Tuning a minibinder for a Geminicoccus MmcQ/YjbR family protein

The target is an MmcQ/YjbR family DNA-binding protein from Geminicoccus.

Target sequence: MTLEELGRLLAELPGVAQGSSYGTPAWRLHRRLLARLREDGRTLVLCVDPNRREQLLASRPDLFHLTEHYRPHPYVLVVLPMITTDELRPLLAEAAAAARRGRRHTVS

Starting binder: EPLTQEEIIEIAAHEMIEGLGDGFEVLRRVRSGDLRGALELLREAYEKVKDDPKNRDEAENLAEAIRVLERALQ

Every structure and binding outcome here is a computed prediction, and nothing has been measured.

1. The first variant combines E1D, I11V and E58L. In the starting binder, E1's backbone hydrogen-bonds to target R103, I11 rests on target R31, and E58 hydrogen-bonds to target S21 and Y22. Together, the mutations make no real difference to predicted binding, so the starting design stays the parent. D1 adds a salt bridge to R103, V11 also reaches target R32, and L58 trades hydrogen bonds for contact with Y22. Gains and losses may cancel.

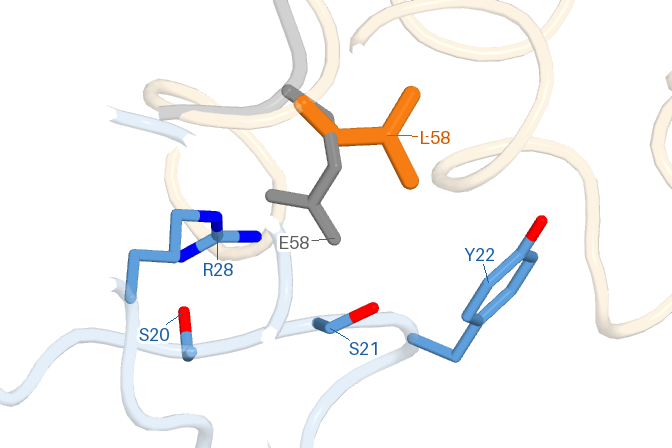
E58L near target S21, Y22 and R28, with the old side chain gray, the new one orange and target residues blue. Only one of the repeated predictions is pictured each time, with dashes for its possible hydrogen bonds; the text follows the consensus of the predictions, so the two can differ.

2. M16I replaces a methionine in the binder's first helix that only grazes target Y22. The model suggests it is binding-neutral, and the parent stands. I16 makes no consistent target contact, so this position probably contributes little.

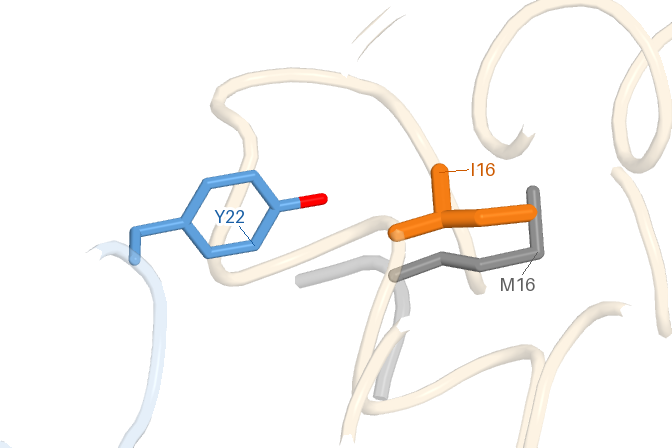
M16I and target Y22.

3. I11D puts a charge where the binder's isoleucine leans on target R31. The predicted verdict is steady binding, leaving the parent unchanged. D11 keeps that contact and forms salt bridges with target R32 and R103. Arginine offers both a greasy stem and a charged tip, which may be why either kind of neighbor fits.

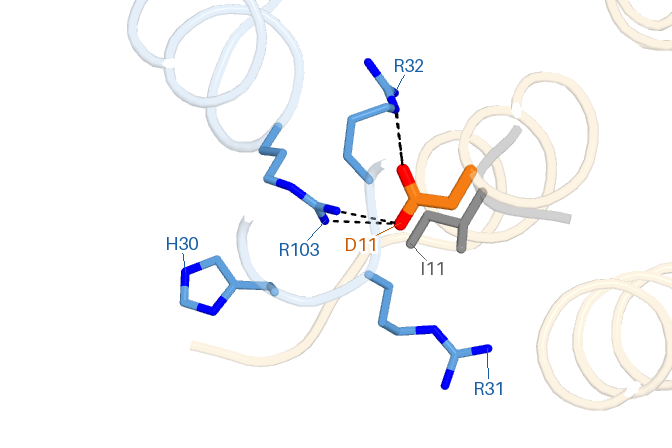
I11D with target H30, R31, R32 and R103.

4. E15D shortens a first-helix side chain that forms a salt bridge with target R28, while its backbone hydrogen-bonds to target Y22. Predicted binding is much higher, and this variant becomes the parent. D15 keeps both interactions, and binder E58 now lies against Y22. The contacts hardly explain so large a gain, though a shorter, less flexible acid may be cheaper to hold in place.

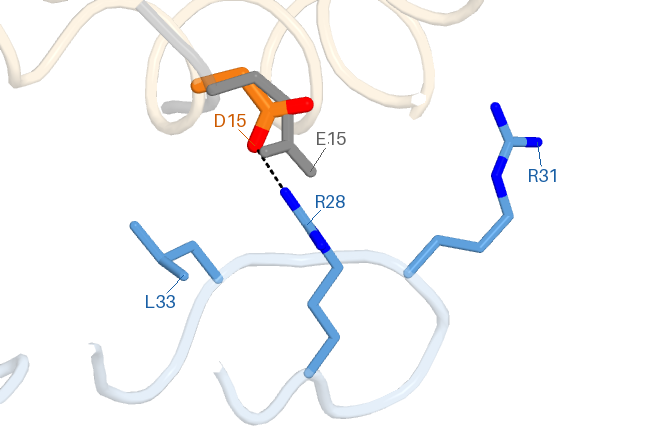
E15D with target R28, R31 and L33.

5. L20P changes a binder loop residue that sits against target Y22. It makes the design bind much worse in the prediction and is dropped. P20 still meets Y22, but binder H14 loses its packing with target R32 and Y75, and binder F24 leaves target P74. In this parent, proline may shift how the neighboring helices sit.

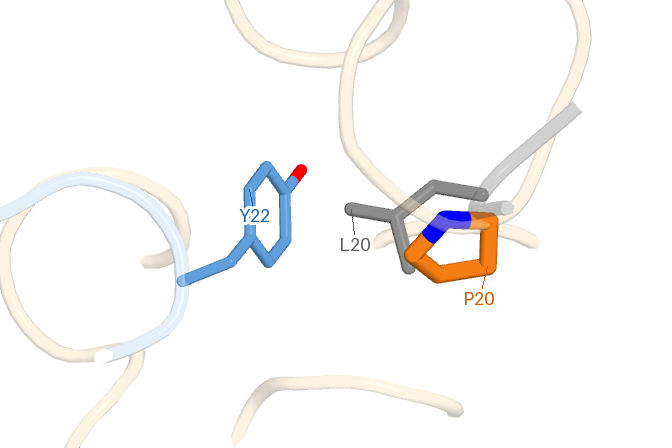
L20P beside target Y22, with the old binder overlaid on the new pose.

6. L20D offers an acid in place of the same leucine next to target Y22. It appears to hurt modelled binding badly, so the leucine stays. D20 gives up Y22 and only brushes target H69, while binder F24 again loses target P74. The charge finds no clear partner, which probably makes it costly here.

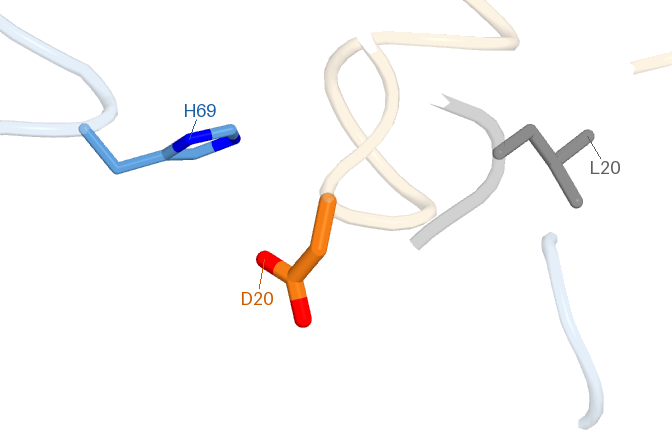
L20D near target H69, with the old binder overlaid on the new pose.

7. E18Y swaps a binder loop glutamate that nestles against target Y22, forms a salt bridge with R36 and hydrogen-bonds to H69 and Y70. The computed verdict is sharply worsened binding, and the parent holds. Y18 still touches Y22, R36 and Y70, but the salt bridge and hydrogen bonds are gone. Filling this site seems to be no substitute for a carboxylate.

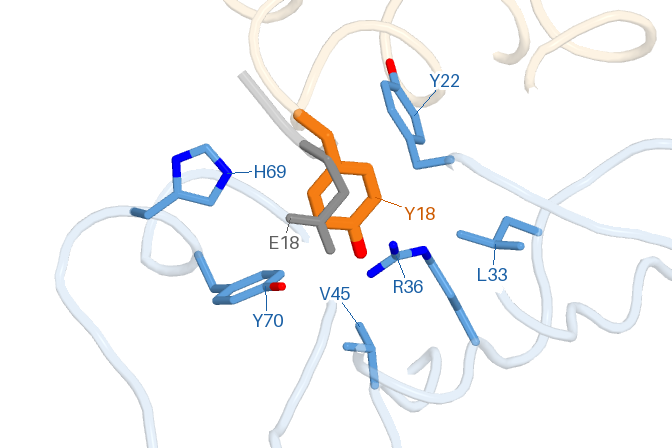
E18Y among target Y22, R36, H69 and Y70.

8. D15L places a hydrophobic side chain where the binder's aspartate pairs with target R28. Expected binding is far lower, so D15 remains. L15 keeps the backbone bond to target Y22 and reaches target L33, but the salt bridge disappears and binder H14 lets go of target R32 and Y75. The new nonpolar contact apparently cannot replace the charge pair.

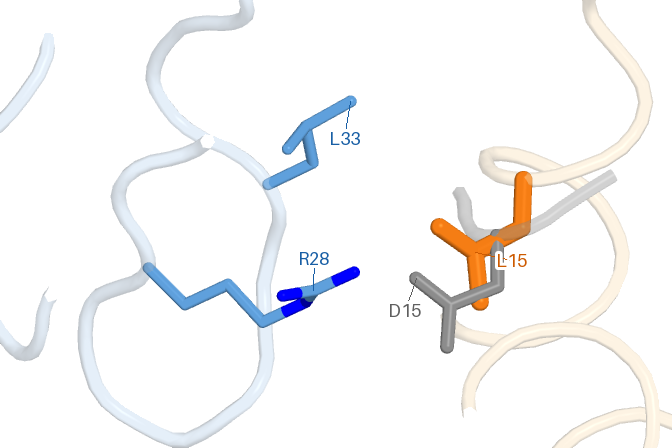
D15L with target R28 and L33.

9. E6T and E10R both fall in the binder's first helix, where E6 has no regular target contact and E10 forms a salt bridge with target R32. The pair makes predicted binding worse and is set aside. Neither new residue holds on to the target, and binder E7 switches from target R103 to R32. Putting arginine opposite arginine is the likely problem, although E10R is not tested alone.

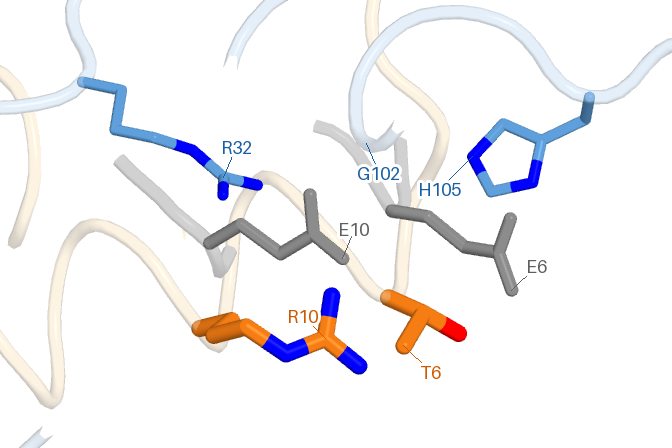
E10R and E6T with target R32, G102 and H105.

10. E18A and L20V trim the binder loop, where E18 bonds to target R36, H69 and Y70, and L20 touches target Y22. The model suggests this hurts binding, and the parent is kept. Both smaller residues contact Y22, but A18 has none of the glutamate's polar bonds. That loss is a plausible cause, though valine may contribute.

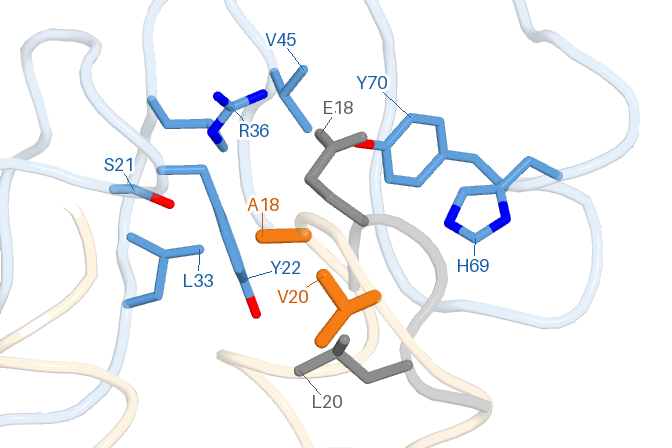
E18A and L20V with target Y22, R36, H69 and Y70.

11. Next come K54A, N55Q and E64I. Binder K54 and N55 lie against target G23 and Y22, respectively, and binder E64 forms a salt bridge with target R31. The predicted verdict is worsened binding, so none is carried forward. Q55 still meets Y22, but A54 and I64 only skim the target. Either the thinner loop contact or the missing salt bridge could be responsible.

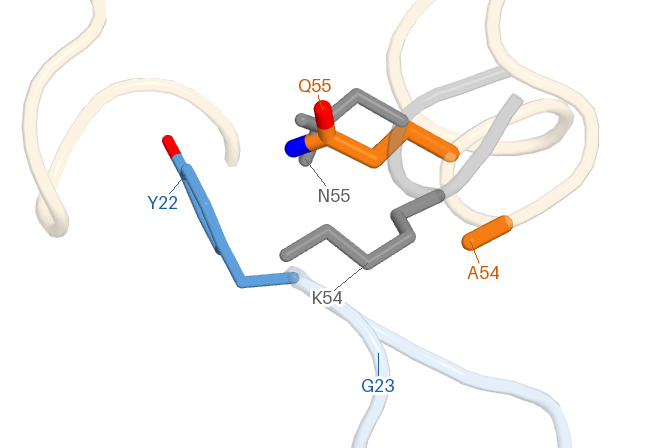
K54A and N55Q beside target Y22 and G23.

12. L3E, L20F and K54Y alter binder residues that touch target R31, Y22 and G23, respectively. Computed binding is much lower, and the parent stays. E3 gains a salt bridge with R31, and both aromatics keep the old partners. Elsewhere, binder E10 and H14 lose target R32, and H14 picks up target H73 and P74. The first helix may have shifted, but no single mutation can be blamed.

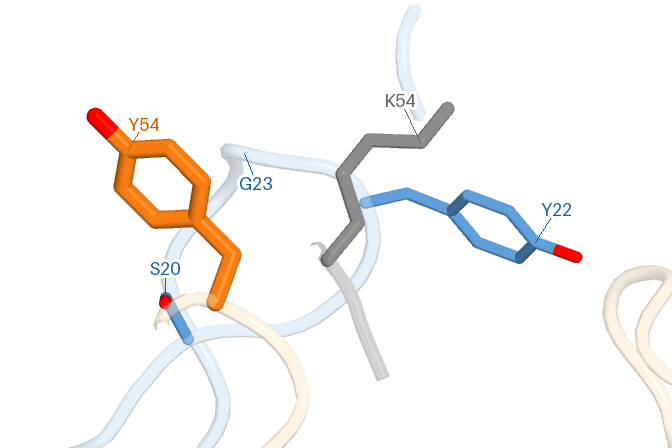
K54Y with target S20, Y22 and G23.

13. E18H and E58G remove two binder acids. E18 pairs with target R36, while E58 in this parent pairs with target R28, hydrogen-bonds to S21 and touches Y22. The changes make predicted binding far worse and are discarded. H18 contacts more of the target and keeps a hydrogen bond to target Y70, but lacks the salt bridge, and G58 has no lasting contact. The lost charges probably matter, and glycine may also loosen the fourth helix.

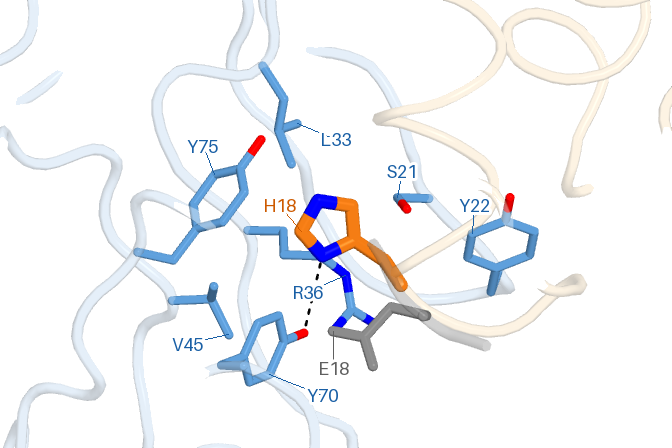
E18H among target Y22, L33, R36, Y70 and Y75.

14. L3F and D15T change the binder's leucine against target R31 and its aspartate paired with target R28. They seem to hurt predicted binding severely, so the parent is retained. The model cannot place this binder reliably, leaving no contacts to interpret. Losing the acid would fit the D15L result, but the two mutations cannot be separated.

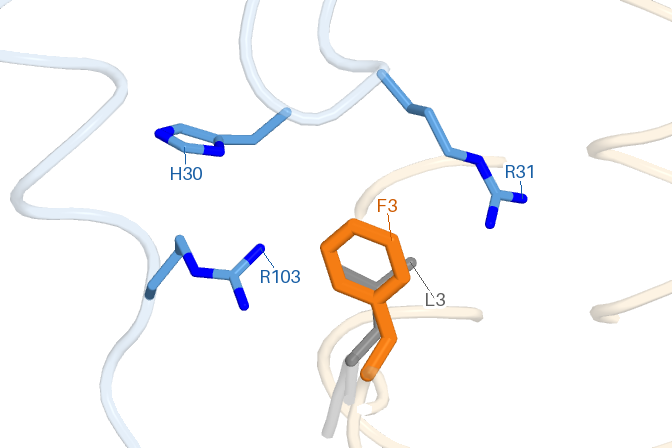
L3F with target H30, R31 and R103.

15. L3Y, G19A and G23S come together. Binder L3 rests on target R31, while binder G19 and G23 make glancing contact with target H69 and H73, respectively. The computed verdict is improved binding, and all three enter the parent. Y3 spreads across target H30, R31 and R103, S23 hydrogen-bonds to H73, and A19 just brushes target Y22. Broader packing, the new bond and a less floppy backbone could each help.

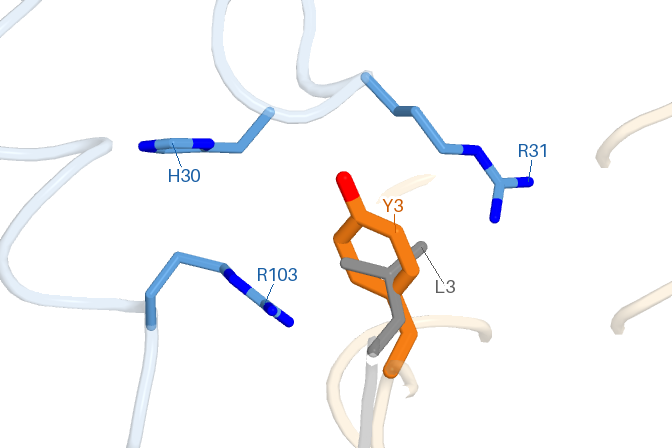
L3Y with target H30, R31 and R103.

16. L20P returns, now with N55A. In this parent, binder L20 has left target Y22 and only grazes H69 and H73, while binder N55 touches Y22. Predicted binding is higher, making this the new parent. P20 has no stable target contact and A55 stays on Y22. Binder I17 gains target Y22 and Y70, and binder S23 forms a backbone hydrogen bond with target P72. Proline may suit the altered loop now that the leucine does little, or N55A may supply the gain.

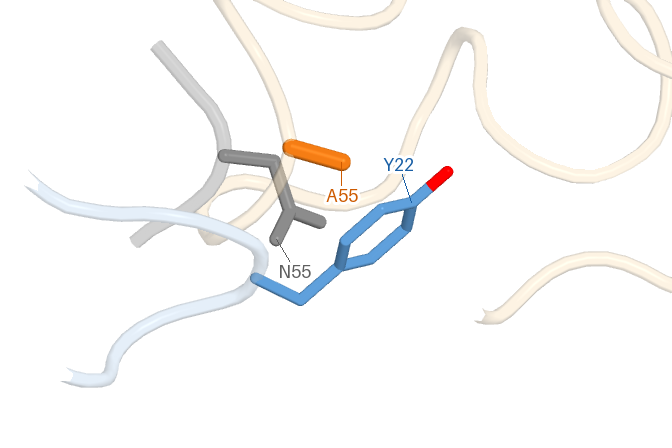
N55A beside target Y22.

17. F24P replaces a phenylalanine in the binder's second helix that covers target P50, P72, H73 and P74 and shares a backbone hydrogen bond with P72. It makes modelled binding much worse, and F24 stays. P24 reaches only P72 and H73. Proline has neither the broad ring nor a backbone NH to donate, which likely explains the drop.

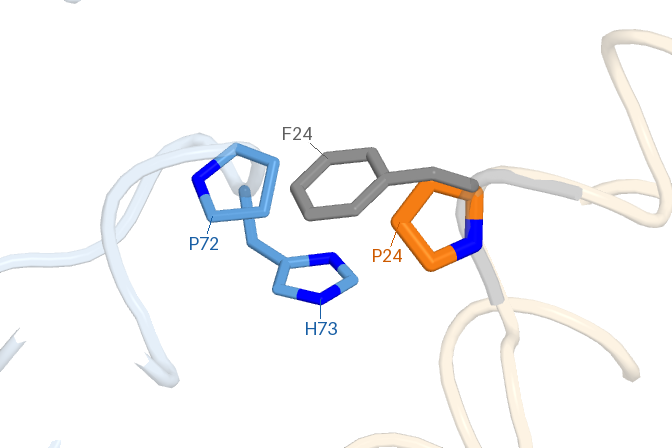
F24P with target P72 and H73, with the old binder overlaid on the new pose.

18. D22F enlarges a binder loop residue that sits against target P72. The model suggests it hurts binding, so it is not kept. F22 makes only light contact with target P72 and H73, and binder S23 loses its backbone bond to P72. Aspartate may be better at shaping the turn into the second helix.

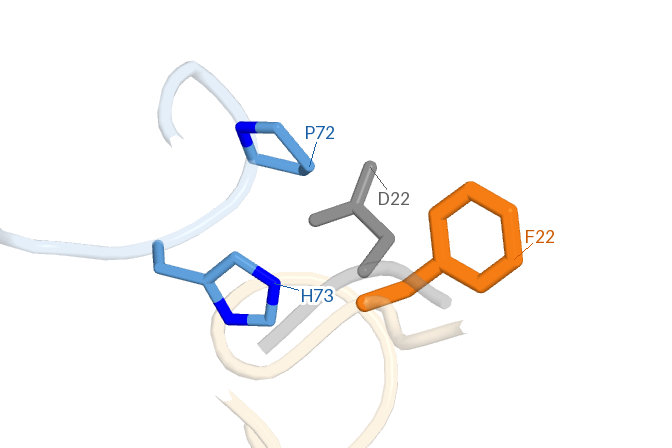
D22F near target P72 and H73.

The best design overall is variant 16, which carries L3Y, E15D, G19A, L20P, G23S and N55A. It is predicted to bind far better than the start, with a confidently modelled interface.

Final binder: EPYTQEEIIEIAAHDMIEAPGDSFEVLRRVRSGDLRGALELLREAYEKVKDDPKARDEAENLAEAIRVLERALQ

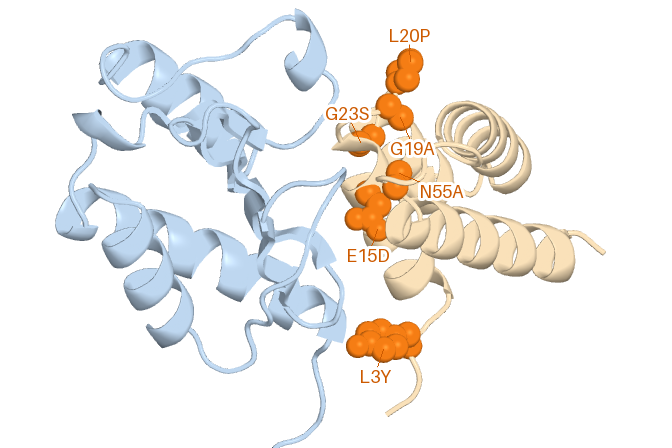
The final complex, with the target pale blue, the binder pale orange and side chains that differ from the start as orange spheres.

Against this target, the predictions favor acids facing its arginines. The clearest cases are a short aspartate at binder position 15 for target R28 and a glutamate at 18 for target R36 and Y70. Binder E10, E58 and E64 add salt bridges to target R32, R28 and R31, though they were only changed alongside other residues.

The predictions also favor binder F24 over the target's proline-rich patch at P50, P72 and P74, with D22 and S23 beside it. Binder Y3 against target H30 and R31 belongs to an improving combination. Binder H14 on target Y75 and the hydrophobic I17 among target Y22, L33, V45, Y70 and Y75 are central contacts, but were never mutated. Binder positions 11 and 16 look tolerant, while proline at 20 depends on its context. The changes to avoid in the binder are removing the acid at 15 or 18, aspartate at 20, phenylalanine at 22, proline at 24 and, probably, a positive charge at 10.